The starting design is a nanobody that sits against a largely helical surface of its target, an endonuclease domain-containing protein from Eggerthellaceae. The structures and binding effects described here all come from calculation rather than experiment.

Target sequence: MEKTHRQIMSERAKRLRKEMTRQERKLWYQFLCSYEFPFVTQKVMGNYILDFYCRRLHLSIELDGSQHYEPRGLAYDRVRTTYLECQGIKELRFSNREVDQEFEGVCEVIHREAQSRRPDVMQFQLDFSKLINRS

Starting nanobody: EVQLVESGGGTVQPGGSLRLSCEVSGTLFINAKLGWDRQAPGKQRELVATIRIFGKPKYADSVKGRFAISRDKDKNTVYLEMNNLKPEDTAVYYCDVKQHPGDTPEIEHSWGQGTQVTVSS

Residues are numbered sequentially along each chain, not by an antibody scheme. In the binder's CDR1, Phe29 and Asn31 meet target Gln30, while Ile30 rests against target Phe103, Glu104 and Cys107. Phe54 of CDR2 lies against target Phe31, Cys107, Glu108 and His111. Binder Lys56 sits near the like charge of target Arg118, and framework Lys73 forms a salt bridge with target Glu104. CDR3 runs along target Arg25, Lys26, Tyr29 and Gln30.

Each round alters the best design so far, called the reference, and is compared with it.

## Round 1: position 29

What happens with F29H, in the binder's CDR1? The design is predicted to bind better and becomes the reference. Phenylalanine leans on target Gln30, whereas histidine only grazes it, and nearby hydrogen bonds to that glutamine rearrange. The contacts offer no clear explanation, though a more polar ring may suit a spot beside an amide.

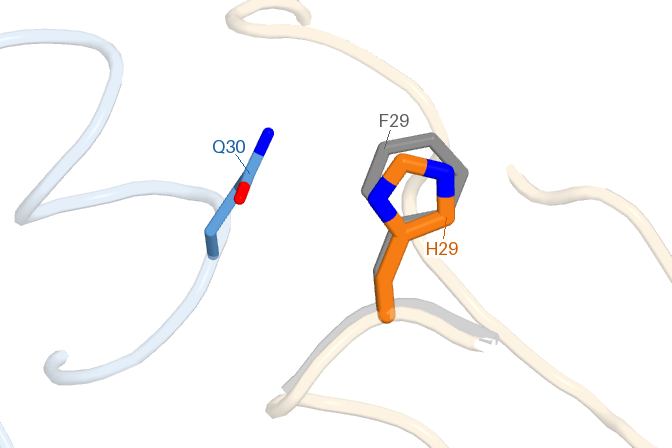
F29H beside target Gln30, with the old side chain in gray, the new one in orange and the target in blue. Throughout, dashed lines are the polar contacts of just the one model drawn; only those that persist from model to model count as bonds in the text.

## Round 2: positions 100 and 101

How do H100Y and P101L fare together in CDR3? Computed binding goes up, and both changes are carried forward. Histidine touches target Tyr29, while the longer tyrosine reaches Cys33 as well. Leucine makes no lasting contact where proline brushes target Gln30, and binder Asn31 shifts toward target Phe31 and Ser34. Broader aromatic packing is a plausible cause, but neither change is tested alone.

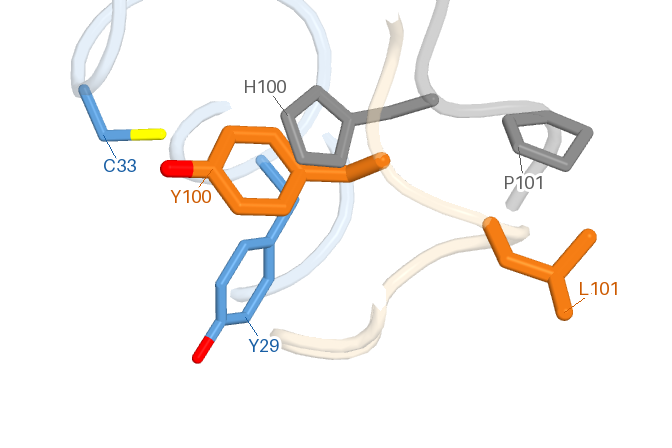
H100Y and P101L with target Tyr29 and Cys33.

## Round 3: position 105

What does P105Q do, further along CDR3? The design is predicted to bind far worse, so proline stays. In the reference its ring lies against target Tyr29, but with glutamine the nanobody cannot be placed reliably. Proline probably supplies both a nonpolar surface and a backbone restraint that a flexible, polar residue lacks.

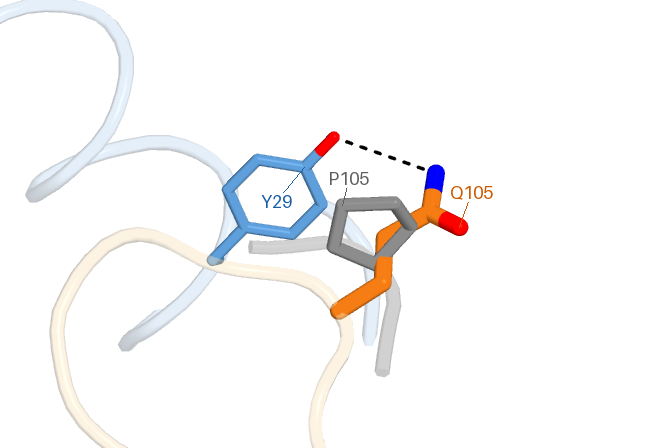
P105Q with target Tyr29.

## Round 4: position 30

Where does I30F, in CDR1, leave the design? Computed binding goes down, and the change is dropped. Phenylalanine touches the same target residues as isoleucine: Phe103, Glu104 and Cys107. Elsewhere, backbone hydrogen bonds appear while binder Asp103 loses its bond to target Gln30. The flat, bulky ring may fit this patch less well than a branched aliphatic chain.

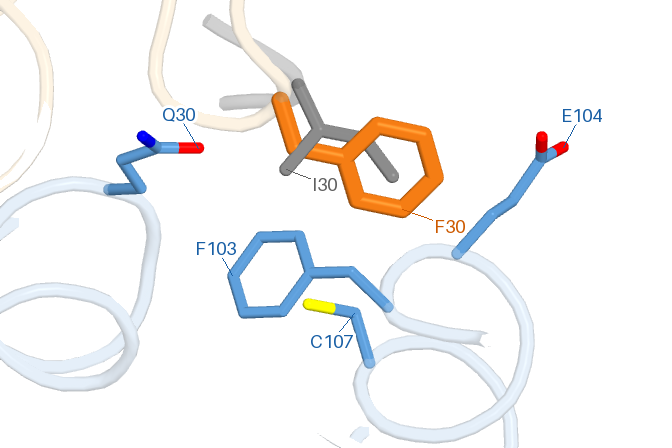
I30F among target Gln30, Phe103, Glu104 and Cys107.

## Round 5: positions 100 and 105

What comes of pairing Y100G with P105D in CDR3? Computed binding falls sharply, and the reference stands. Binder Tyr100 and Pro105 both bear on target Tyr29, with Tyr100 also covering Cys33. With glycine and aspartate in their place, no dependable binding arrangement emerges. Removing both rings probably leaves the loop unsupported, though their separate shares are unknown.

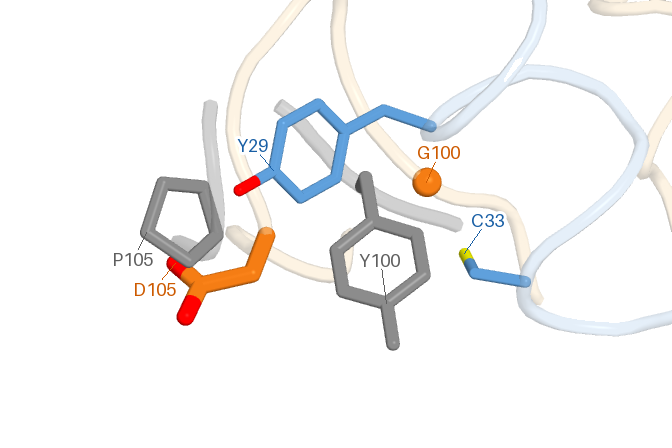
Y100G and P105D with target Tyr29 and Cys33.

## Round 6: position 103

What is the effect of D103A in CDR3? This version is predicted to bind worse and is set aside. Aspartate lies against target Arg25 and Lys26 and hydrogen-bonds to Gln30. Alanine still touches the basic pair and bonds to Arg25 through the backbone, but loses the link to Gln30. A negative charge probably suits these positive neighbors better than a methyl group does.

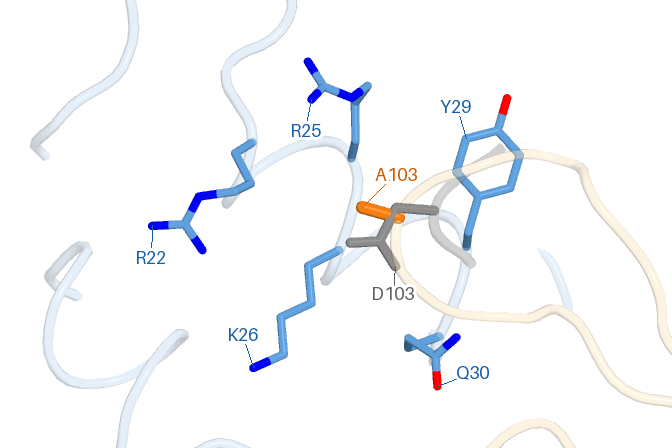
D103A with target Arg22, Arg25, Lys26, Tyr29 and Gln30.

## Round 7: position 104

How does the design respond to T104V in CDR3? Computed binding goes down, so threonine remains. The two similarly shaped side chains both just skim target Tyr29. Elsewhere, binder Asn31 turns from target Phe31 and Ser34 toward Gln30, and binder Asp103 loses its bond to that glutamine. The direct contacts explain little, but threonine's hydroxyl may help by facing water or steadying the loop.

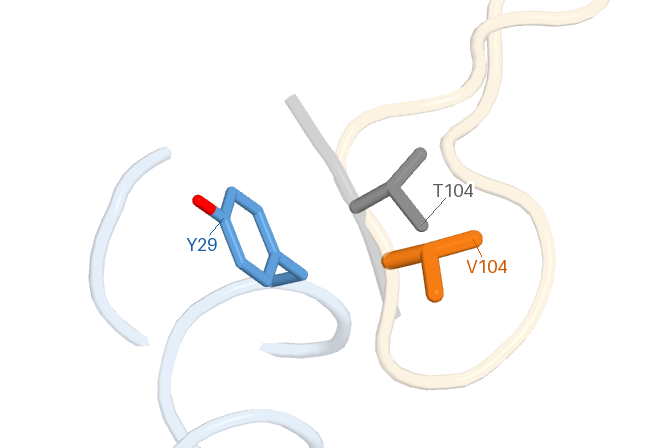
T104V near target Tyr29.

## Round 8: position 31

What follows from N31G in CDR1? The design is predicted to bind about as well as the reference, which is kept. Asparagine touches target Phe31 and hydrogen-bonds to Ser34, whereas glycine makes a backbone-to-backbone bond with target Gln30. Binder Asp103 trades its bond to Gln30 for a salt bridge and a backbone bond with target Arg25. These exchanges may roughly cancel.

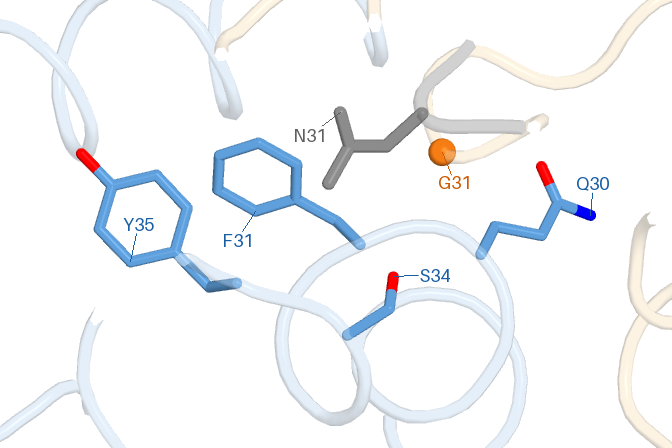
N31G with target Gln30, Phe31, Ser34 and Tyr35.

## Round 9: position 29

What does H29Y bring to CDR1? Computed binding goes up, making this the new reference. Both rings rest against target Gln30, and binder Ile30 now joins in. Binder Asn31 also swings from target Phe31 and Ser34 to Gln30, but a similar swing accompanies a decline in round 7, so it is an unconvincing explanation. Tyrosine may instead combine a broad ring with the polarity this spot seems to favor.

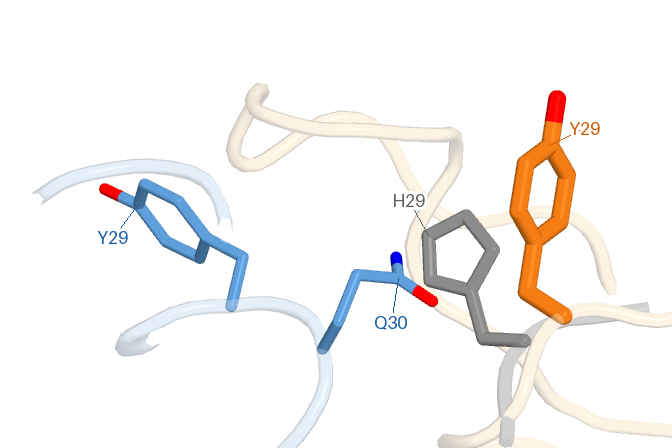
Binder change H29Y with target Tyr29 and Gln30.

## Round 10: position 100

How does Y100R play out in CDR3? The design is predicted to bind much worse, and tyrosine is retained. Arginine keeps the contacts with target Tyr29 and Cys33 and the backbone hydrogen bond to Gln30, although binder Asp103 loses its backbone bond to target Arg25. So small a difference hardly accounts for the drop. A flexible, charged chain may be a poor substitute for a ring on this fairly nonpolar surface.

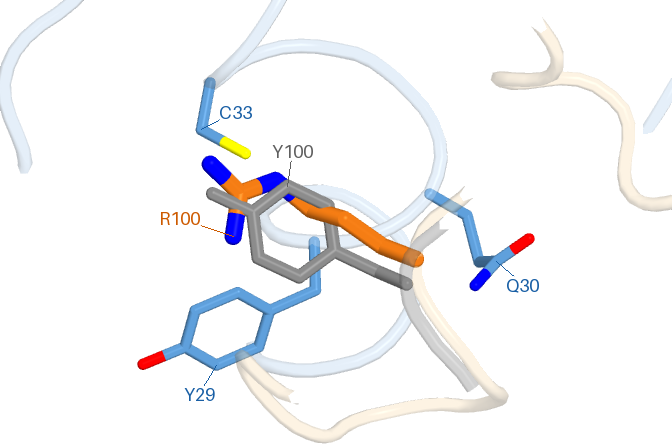
Y100R with target Tyr29, Gln30 and Cys33.

## Round 11: positions 30 and 102

What happens when I30V in CDR1 is combined with G102Y in CDR3? Computed binding drops steeply, and neither change is kept. The shorter valine still touches target Phe103 and Cys107 but gives up isoleucine's contacts with Gln30 and Glu104. Tyrosine preserves glycine's backbone hydrogen bond to target Gln30 and adds nothing. Thinner packing, strain from replacing a loop glycine, or both could be responsible.

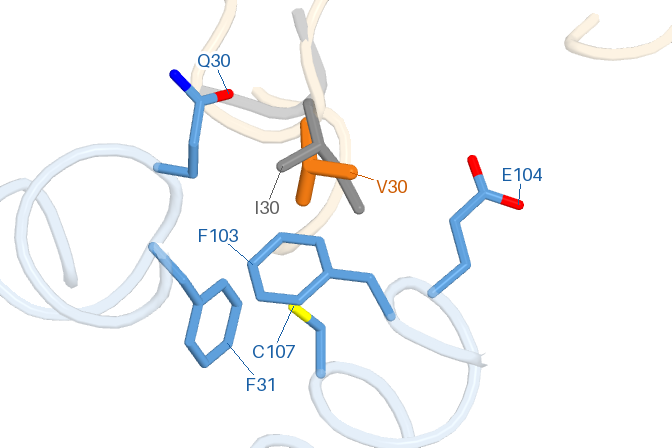
I30V among target Gln30, Phe31, Phe103, Glu104 and Cys107.

## Round 12: position 52

What does R52G do in CDR2? The variant is predicted to bind worse, leaving the reference as it is. Arginine makes only glancing contact with target Ser34, and glycine has no persistent contact at all. That loss alone says little, so the long side chain may also support the binder's own loops.

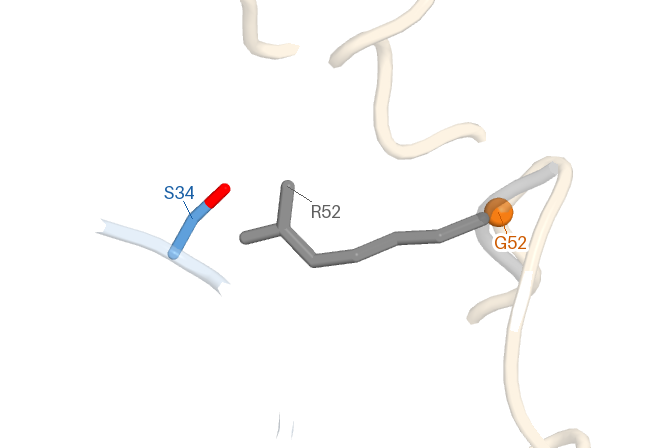
R52G near target Ser34.

## Round 13: position 32

How does A32P, in CDR1, affect the design? Computed binding goes up, and proline enters the reference. Neither residue makes sustained contact with the target, and neighboring Asn31 of the binder loses its hydrogen bonds and packing with target Gln30. The contacts therefore do not explain the gain. Proline may hold CDR1 in a shape suited to binding.

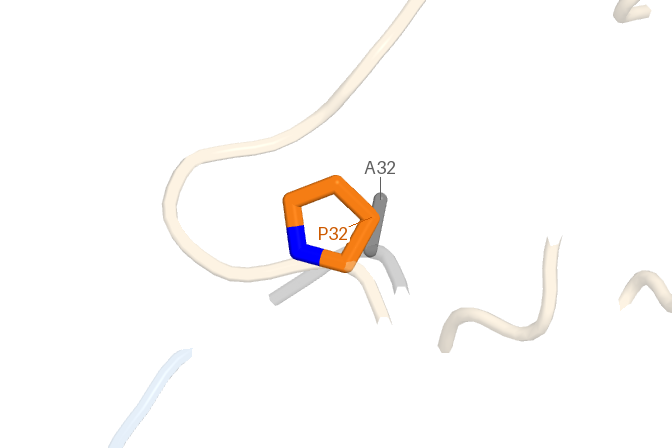
A32P, with no target residue close enough to be drawn.

## Round 14: positions 54 and 105

What results from F54Y in CDR2 together with P105T in CDR3? The pair is predicted to bind worse and is discarded. Tyrosine keeps phenylalanine's contacts with target Phe31, Cys107, Glu108 and His111, adding a hydrogen bond to Glu108. Threonine, like proline, touches target Tyr29. Losing proline's rigidity would fit round 3, but the added hydroxyl at position 54 could also carry a cost.

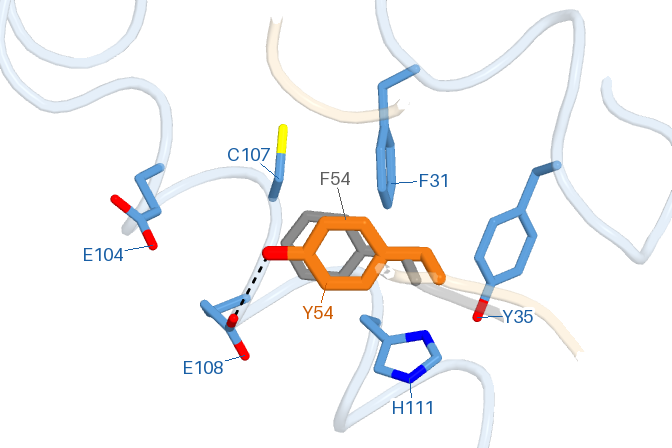
F54Y with target Phe31, Tyr35, Glu104, Cys107, Glu108 and His111.

## Round 15: position 52

Where does R52Y take CDR2? Computed binding goes down, so arginine stays. In the current reference it hydrogen-bonds to target Ser34, while tyrosine merely lies against that serine. Binder Tyr100 gains a backbone bond to target Gln30, evidently without compensating. Taken with the glycine result, this suggests that the position favors a long, flexible hydrogen-bond donor.

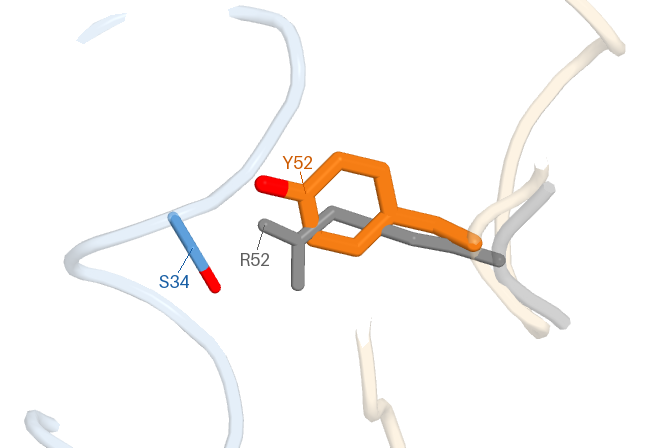
R52Y with target Ser34.

## Round 16: position 104

What is the outcome of T104Y in CDR3? The design is predicted to bind worse, and the change is not adopted. Threonine hardly reaches target Tyr29, whereas tyrosine spreads across target Arg25, Lys26, Tyr29 and Gln30 and forms hydrogen bonds there. However, binder Gly102 loses its backbone bond to Gln30, and binder Asp103 loses its packing and backbone bond with Arg25. The large ring appears to gain contacts at its neighbors' expense.

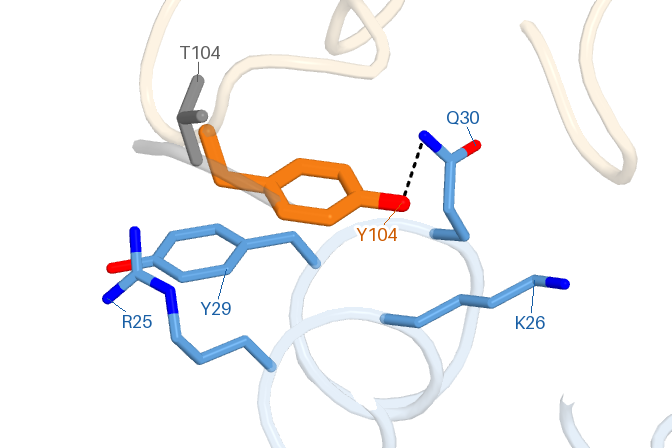
T104Y with target Arg25, Lys26, Tyr29 and Gln30.

## What the predictions favor

The best design overall is the reference from round 13. It carries F29Y, A32P, H100Y and P101L, and is predicted to bind far better than the start, with a confidently modelled interface.

Final nanobody: EVQLVESGGGTVQPGGSLRLSCEVSGTLYINPKLGWDRQAPGKQRELVATIRIFGKPKYADSVKGRFAISRDKDKNTVYLEMNNLKPEDTAVYYCDVKQYLGDTPEIEHSWGQGTQVTVSS

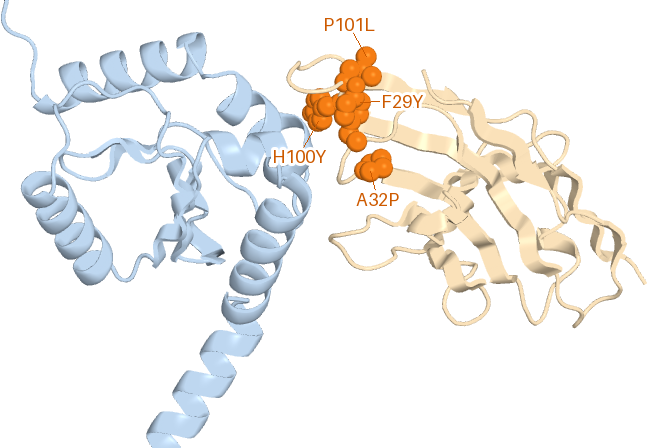
The whole final complex, with the target in pale blue, the binder in pale orange and side chains that differ from the start as orange spheres.

The predictions favor nonpolar packing on two target patches. Around target Phe31, Phe103 and Cys107, the binder uses Ile30 and Phe54, with isoleucine preferred to a bulky ring at position 30. At target Tyr29 and Cys33, it uses an aromatic Tyr100 and a rigid Pro105. Target Gln30 is met by the binder's Tyr29 ring and Gly102 backbone.

Polar partners complete the interface: the binder's acidic Asp103 at target Arg25 and Lys26, its long Arg52 at target Ser34, and its untested Lys73 at target Glu104. Within the binder's loops, proline is favored at position 32 and threonine at 104, while position 31 tolerates glycine.

The predictions argue against arginine at binder position 100, replacing Pro105, removing the charge of Asp103 or Arg52, and putting a large ring at 104. Extra contacts alone are a poor guide here, and the favored side chains seem to be those that suit their patch while leaving the neighboring loop well seated.